# Nanobody replacements against a DUF5605 protein

The target is a DUF5605 domain-containing protein from Actinomycetes.

Target sequence: MPDGRIDPLPSDWDAPWGGSGGVQLVYFGFNRPRFRTIVRDPADEWIVDVVDTWGMTVTRVPGVFSGSFRVELPARQFMAIRLTKVLS

Starting nanobody, numbered sequentially along the chain: QVQLVESGGGSAQPGGSLRLSCAVSGSISSLANVGWFRQAPGKQRELVARIYSANGAINYADSVKGRFTISRDNGWNTVYLQSNSLKPEDSAVYYCNVRTIGTGSTRLSEYWGQGTQVTVSS

Predicted structure:
Amino acid sequence: MPDGRIDPLPSDWDAPWGGSGGVQLVYFGFNRPRFRTIVRDPADEWIVDVVDTWGMTVTRVPGVFSGSFRVELPARQFMAIRLTKVLS
Amino acid sequence: QVQLVESGGGSAQPGGSLRLSCAVSGSISSLANVGWFRQAPGKQRELVARIYSANGAINYADSVKGRFTISRDNGWNTVYLQSNSLKPEDSAVYYCNVRTIGTGSTRLSEYWGQGTQVTVSS
């Protein structure tokens, strides 16, 4: 999906890859998304990293996110979003 | 360190309004969120409202939706809870809460105020 909503369930659009220990990775393959809207349970809190798998970089999106949030992406192929659940 | 001082509590009649304030002092770099919790006698402390610094997202407890509004000033030096249409079940000690996260960290640091009493007559 070019731009859209990402839900945590495998049957949703842009299905996230599984993770454990509170880490999720969503890989966009050949798509060139300008953004993705992540939708999660508002009770959970997330740290967001934008991963450029081709350029081998990881960029932290500043802050902590809950519920529905938009993640800006550089419109390149082979990007991913890494979501890390916040430990309190 | 971060210090929090709540104010604006007091007595109200049912249907009335109070505005709570939380003065935030100290270093608040890497702010994650600010919120209000409350605890009534014999009950556990519960989230009332929380606002996230990254994108302004707000989460309200179901029991206060449409009646309470969390807000803050531009510098995050003061956080407010506008509490309208007050009910006796809103009576509780209200606490301000600030959470921070260091660069590169996945762990929150948490700070609490001393609390301010809100009493709504039955």

All structures and binding outcomes here come from computation, not measurement.

## Around target E45 and V64

Problem 1. The starting design is the first reference. Its N33 (CDR1) and Y52 (CDR2) hydrogen-bond to target E45, Y52 also lies against target V64 and S66, and N55 meets target F65. What does N33P+Y52H+N55L do?

Solution. It brings a large predicted loss, with no reliable pose. Removing hydrogen-bond donors or stiffening CDR1 may contribute, but the replacements cannot be separated.

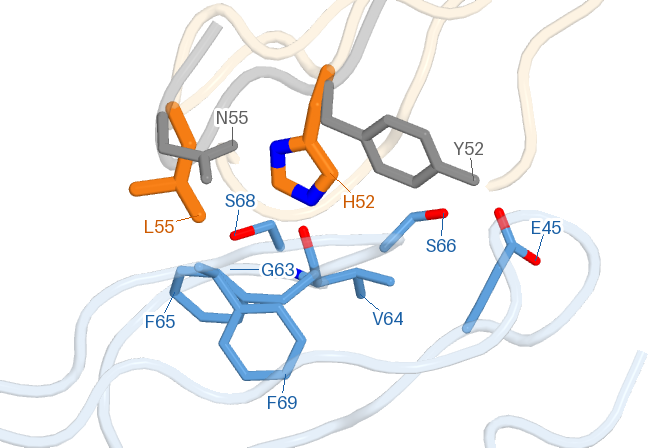
Y52H and N55L overlaid on the earlier pose near target E45, F65 and S66, with old side chains gray, new ones orange and target residues blue. Throughout, dashed lines are the polar contacts of just the one model drawn; some don't hold up in repeat predictions, and the text doesn't count them.

Problem 2. Binder L108 (CDR3) rests on target V86 and pairs backbones with target L87. How does L108Y fare?

Solution. Predicted binding is about the same, so the reference stays. Tyrosine reaches target V64 and hydrogen-bonds to target E45, but the backbone pairing and binder N33's bond disappear, probably an even trade.

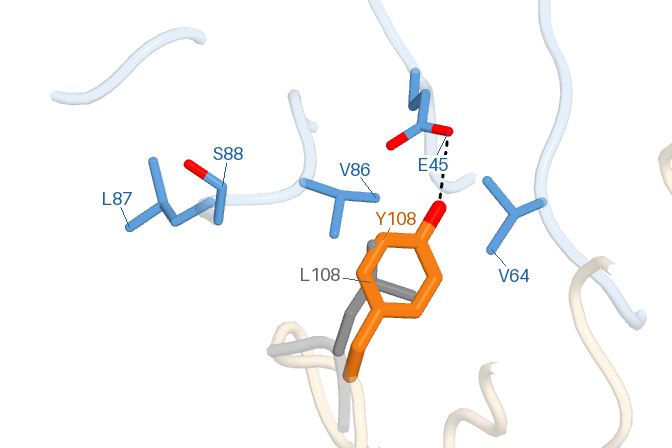
L108Y with target E45, V64, V86 and L87.

Problem 3. In CDR2, R50 grazes target E45, and A54 sits against target G63 and F65. What follows from R50F+A54T?

Solution. Predicted binding is weaker. Threonine adds a hydrogen bond to target V64's backbone, but phenylalanine finds no lasting partner and binder N55 leaves target F65. Losing a positive charge near target E45 may matter.

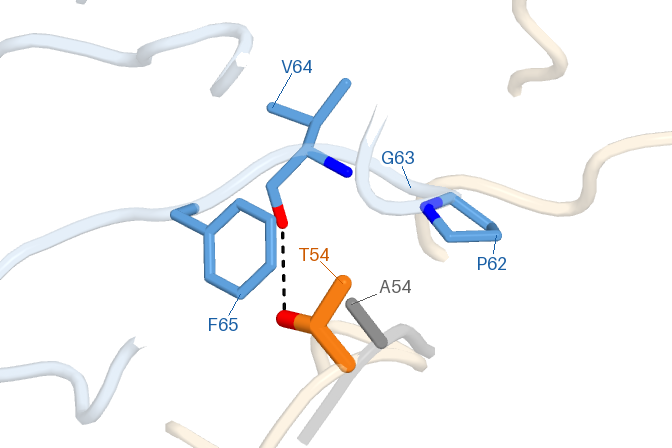
A54T with target G63, V64 and F65.

Problem 4. Binder Y52 contacts target E45, V64 and S66, G104 skims target R60, and L108 meets target V86 and L87. What about Y52W+G104V+L108F?

Solution. The predicted loss is large, and no pose is dependable. Since position 108 tolerates tyrosine, crowding by tryptophan or lost flexibility at 104 seems likelier than trouble from phenylalanine.

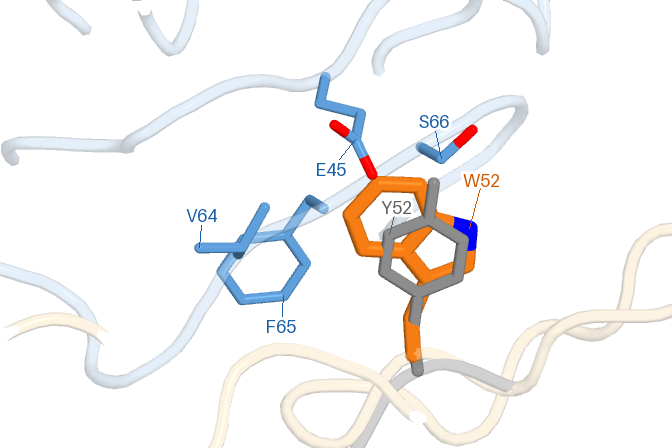
Y52W overlaid on the earlier pose near target E45, V64 and S66.

## The CDR loops and target R60 to L87

Problem 5. Binder R107 only brushes target L87. Does R107A matter?

Solution. Predicted binding is essentially unchanged, and arginine stays. Alanine makes no stable contact, suggesting that this side chain contributes little here.

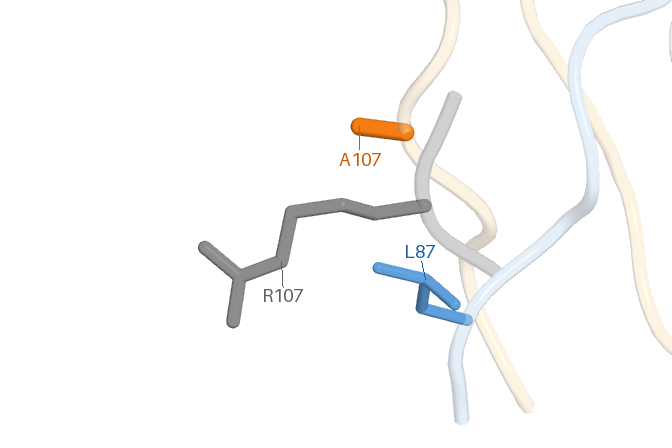
R107A with target L87.

Problem 6. Binder A32 touches target V64, N33 bonds to target E45, and L108 lies on target V86. What comes of A32Y+N33D+L108I?

Solution. A large predicted loss follows, without a trustworthy pose. Aspartate may repel target E45 and tyrosine may crowd target V64, though neither is tested alone.

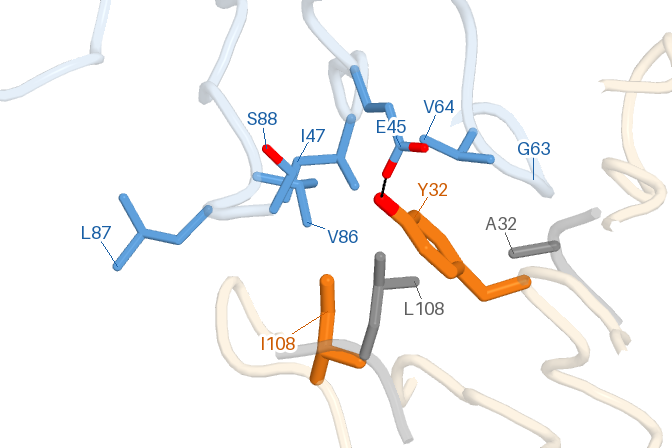
A32Y and L108I with target E45, V64 and V86.

Problem 7. Binder R50 grazes target E45, I101 meets target I47 and V64, and S105 skims target I47 and R60. How does R50N+I101L+S105G compare?

Solution. Predicted binding weakens. Leucine keeps isoleucine's partners and glycine's backbone bonds to target R60, while asparagine has no steady partner. As in step 3, losing arginine is a possible cause.

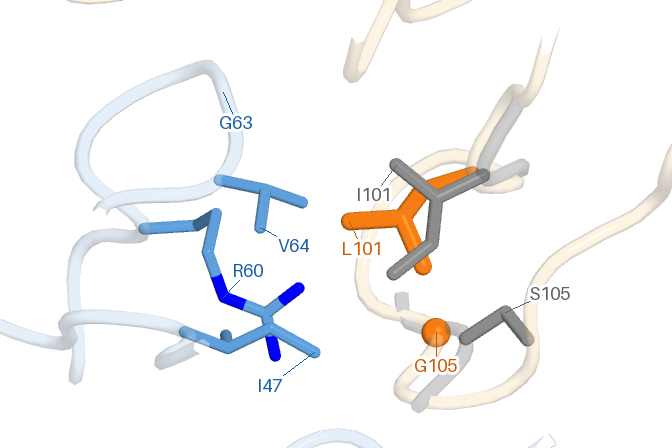
I101L and S105G with target I47, R60 and V64.

## CDR2 and the target loop at G63 to S66

Problem 8. Binder Y52 hydrogen-bonds to target E45 and lies against target V64 and S66. What does Y52V do?

Solution. It gives a predicted gain and becomes the reference. Valine packs against the same residues plus target F65, and binder S53 and A54 now bond to target V64's backbone. The smaller side chain probably lets CDR2 settle closer, outweighing the loss of tyrosine's bond and binder R99's salt bridge to target E45.

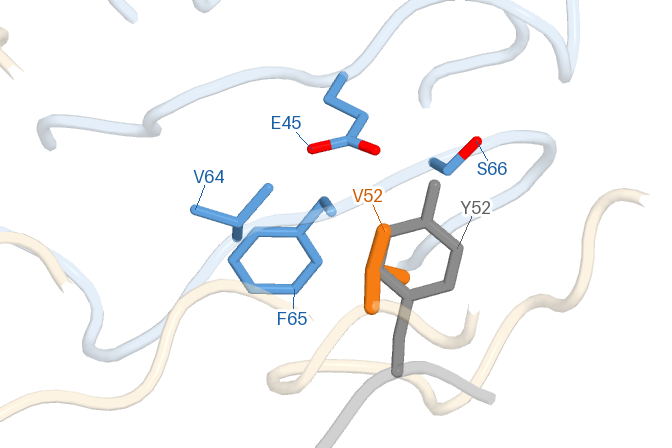
Y52V with target E45, V64, F65 and S66.

Problem 9. Binder A54 now nestles against target G63, V64 and F65, pairing backbones with target V64. What happens with A54P?

Solution. Predicted binding is much weaker. The pose shifts, the pairing breaks, and binder A32 and V52 leave target V64. Proline has no backbone NH to donate and restricts loop shape, which likely explains this.

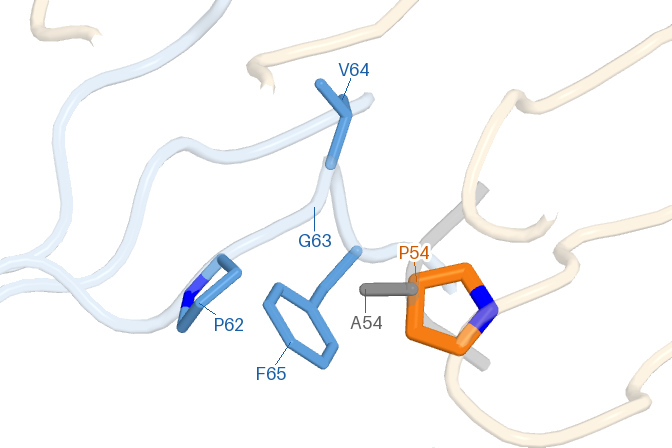
A54P with target G63, V64 and F65.

Problem 10. Binder L31 brushes target G63, R50 now forms a salt bridge with target E45, and S53 bonds to target V64's backbone. What about L31I+R50D+S53D?

Solution. The result is a large predicted loss with no credible pose. Added negative charge near target E45 plausibly turns attraction into repulsion.

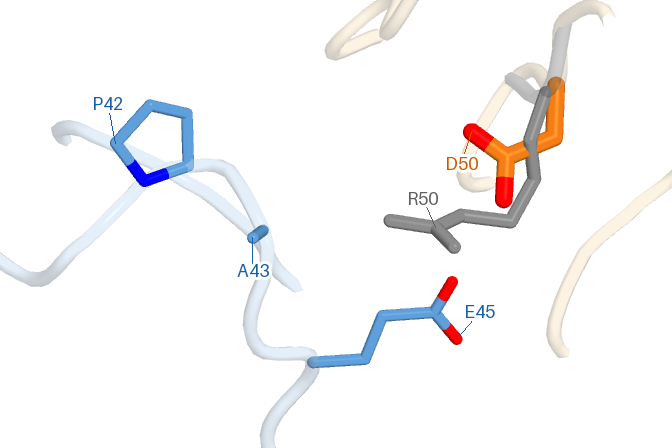
R50D overlaid on the earlier pose near target P42, A43 and E45.

## Side chains facing target E45, and CDR3

Problem 11. Binder N33 hydrogen-bonds to target E45, and G104 skims target R60. How does N33G+G104Y fare?

Solution. Predicted binding is stronger, and both replacements enter the reference. Neither new residue makes much contact, but binder R99 regains its salt bridge and R50 adds bonds to target S66 and the backbone of target P42. Glycine may make room for the arginines, though the credit cannot be assigned.

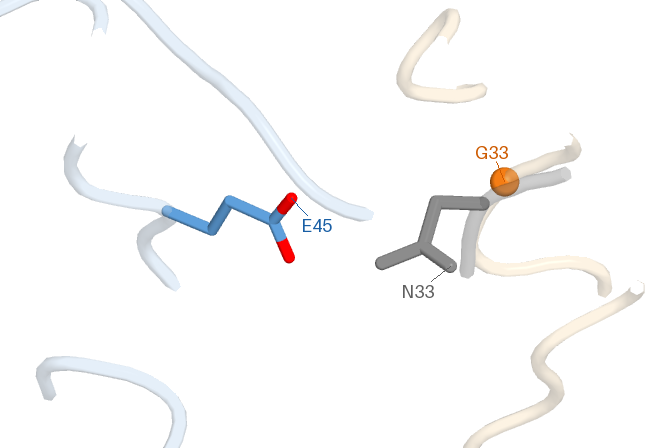
N33G with target E45.

Problem 12. Binder R50 and R99 both form salt bridges with target E45, and V52 packs against target E45 and V64 to S66. What follows from R50T+V52L+R99H?

Solution. Predicted binding is far weaker, with no settled pose. Target E45 loses its arginine partners, and leucine may be too long for position 52.

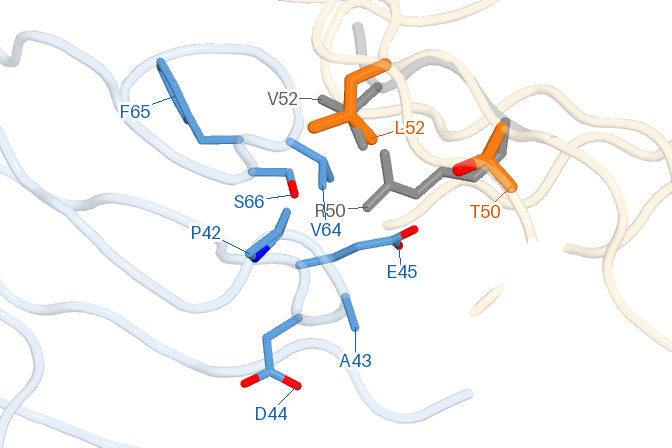
V52L and R50T overlaid on the earlier pose near target E45, V64 and S66.

Problem 13. Binder R99 pairs with target E45, and G102's backbone bonds to target R60. What does R99L+G102S do?

Solution. It causes a large predicted loss, and the pose is uncertain. Leucine may sit poorly beside a carboxylate, or CDR3 may need glycine's flexibility.

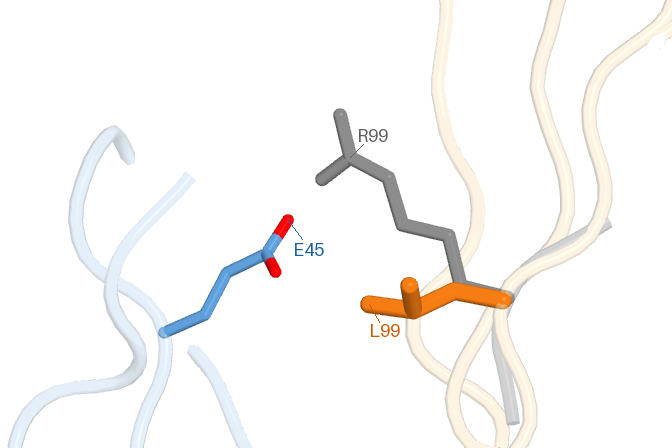
R99L overlaid on the earlier pose near target E45.

Problem 14. Binder S30 has no regular partner, R99 pairs with target E45, and T106 rests on target I47 and T84. What comes of S30N+R99S+T106I?

Solution. This is a predicted gain, and all three are carried forward. Isoleucine adds packing and backbone pairing with target L87, while binder I101 reaches target V86 and R107 engages target L87 and S88. N30 and S99 make no lasting contact, so the salt bridge from 99 appears dispensable. Better nonpolar packing at 106 is the likeliest cause, though it is not isolated.

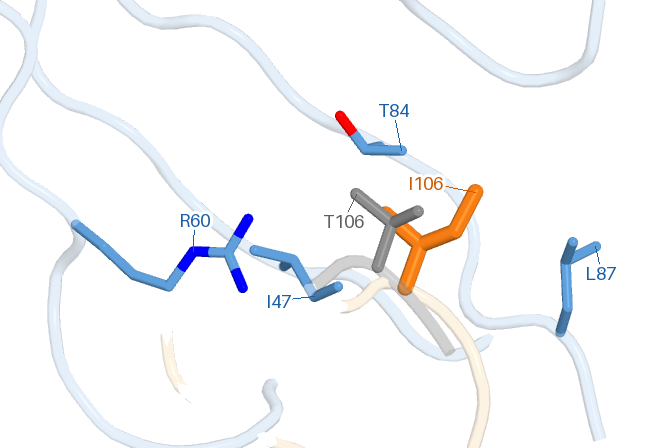
T106I with target I47, T84 and L87.

## Across the CDR2 and CDR3 contacts

Problem 15. Binder R50 pairs with target E45, and I101 meets target I47 and V86. Binder N55 touches target F65 and F69 and bonds to the backbones of target S66 and S68. What about R50K+N55W+I101M?

Solution. Predicted binding is much weaker, and no pose is reliable. Lysine keeps the charge, but tryptophan probably cannot reproduce asparagine's backbone bonds; any of the three could contribute.

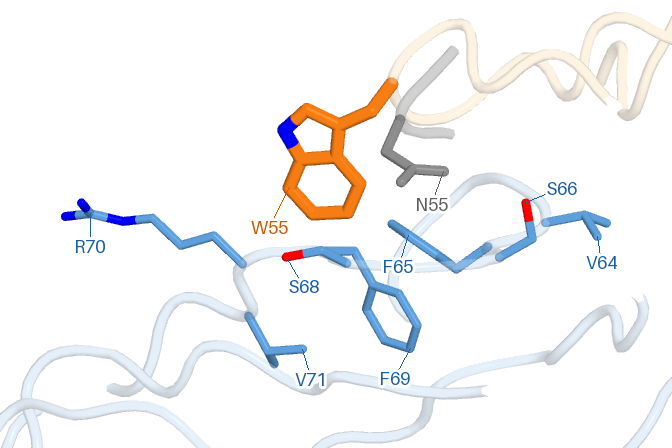
N55W with target F65, S66, S68 and F69.

Problem 16. Binder R50 pairs with target E45, I101 meets target I47 and V86, and L108 lies on target V86 and S88. How does R50F+I101M+L108K compare?

Solution. The predicted loss is large, leaving no convincing pose. Phenylalanine removes the remaining salt bridge to target E45, and lysine may suit target V86 poorly.

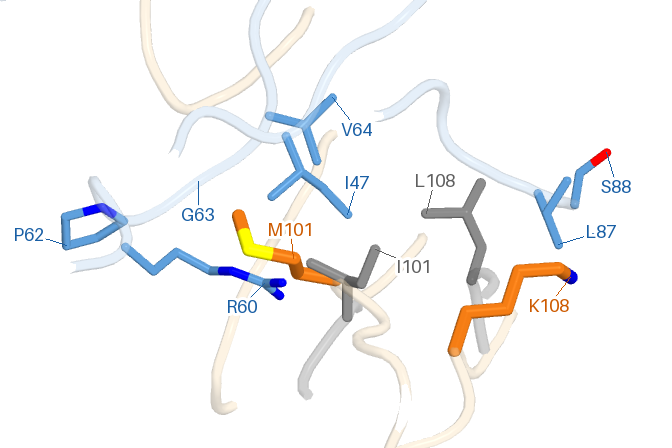
L108K and I101M overlaid on the earlier pose near target I47, V64 and L87.

Problem 17. Binder A32 touches target V64, V52 packs against target E45 and V64 to S66, and N59 brushes target P42 and A43. What does A32V+V52I+N59R do?

Solution. Predicted binding becomes far weaker. V32 still touches target V64 and R59 meets target A43, but I52 keeps only target E45, and binder S53 and A54 lose their bonds to target V64. Extra bulk at 32 or 52 probably pushes CDR2 away.

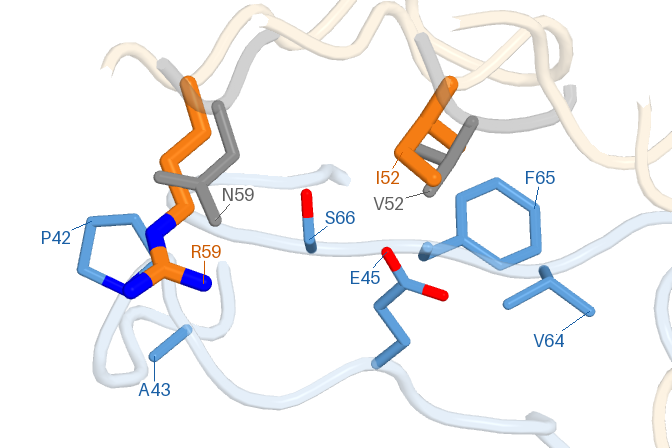
V52I and N59R with target A43, E45 and V64.

Problem 18. Binder A54 fits against target G63 to F65, Y104 grazes target R60, and S105's backbone bonds to that arginine. What follows from A54F+Y104D+S105Q?

Solution. A large predicted loss results, with no dependable pose. Phenylalanine may be too big where the backbones meet, although the CDR3 replacements could share the blame.

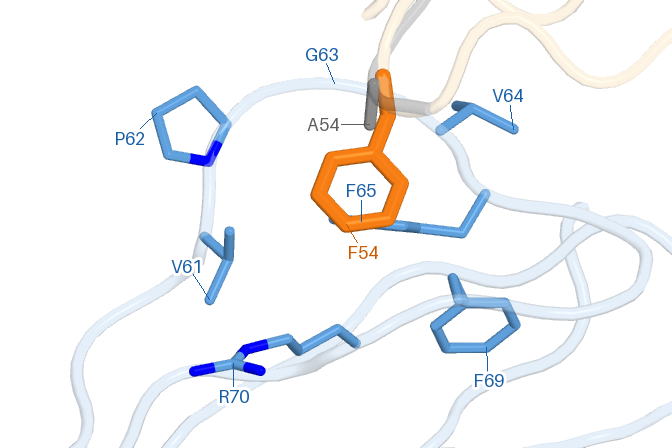
A54F overlaid on the earlier pose near target G63, V64 and F65.

Problem 19. Binder A32 sits against target V64. What happens with A32I?

Solution. This replacement alone gives a large predicted loss and no credible pose. Together with steps 6 and 17, it suggests little room at position 32.

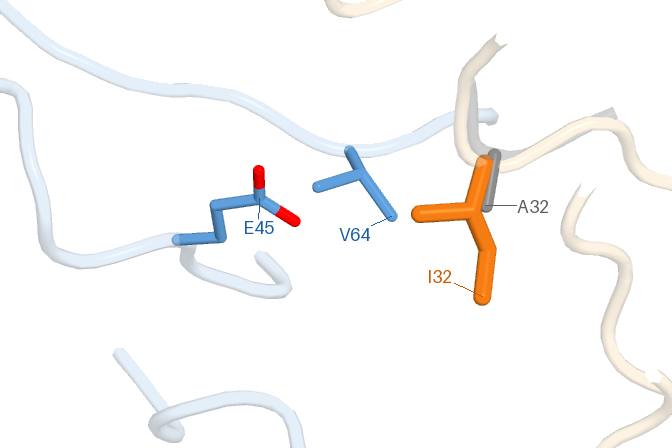
A32I overlaid on the earlier pose near target E45 and V64.

## What this target wants

The best design comes from step 14 and carries S30N+N33G+Y52V+R99S+G104Y+T106I. Its modelled interface is confident, and its predicted binding is far stronger than the start's.

Final sequence: QVQLVESGGGSAQPGGSLRLSCAVSGSISNLAGVGWFRQAPGKQRELVARIVSANGAINYADSVKGRFTISRDNGWNTVYLQSNSLKPEDSAVYYCNVSTIGTYSIRLSEYWGQGTQVTVSS

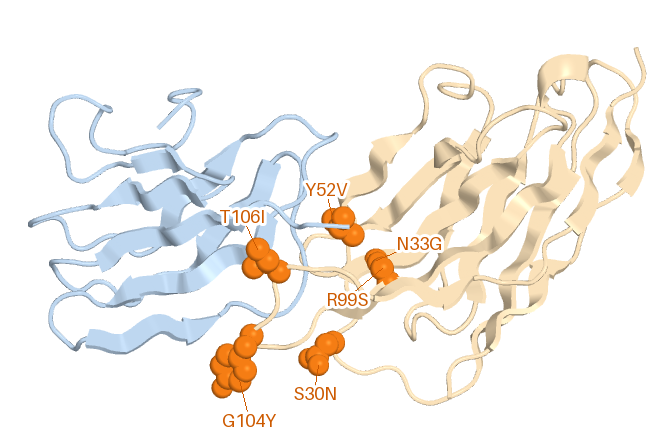
The final complex, with the target pale blue, the binder pale orange and side chains that differ from the start as orange spheres.

The predictions favor a close fit to the target loop around V64: alanine at binder 32 and 54, valine at 52, and S53 and N55 bonding to the target backbone. They also favor arginine at binder 50 opposite target E45, although that position is never varied alone.

In CDR3, they favor nonpolar side chains at 101, 106 and 108 against target I47, T84, V86 and L87, with backbone bonds to target R60 and L87.

The clearest things to avoid are extra bulk at binder 32 and proline at 54. Combined replacements also caution against side chains larger than valine at 52, large ones at 54 and 55, and acidic residues near target E45.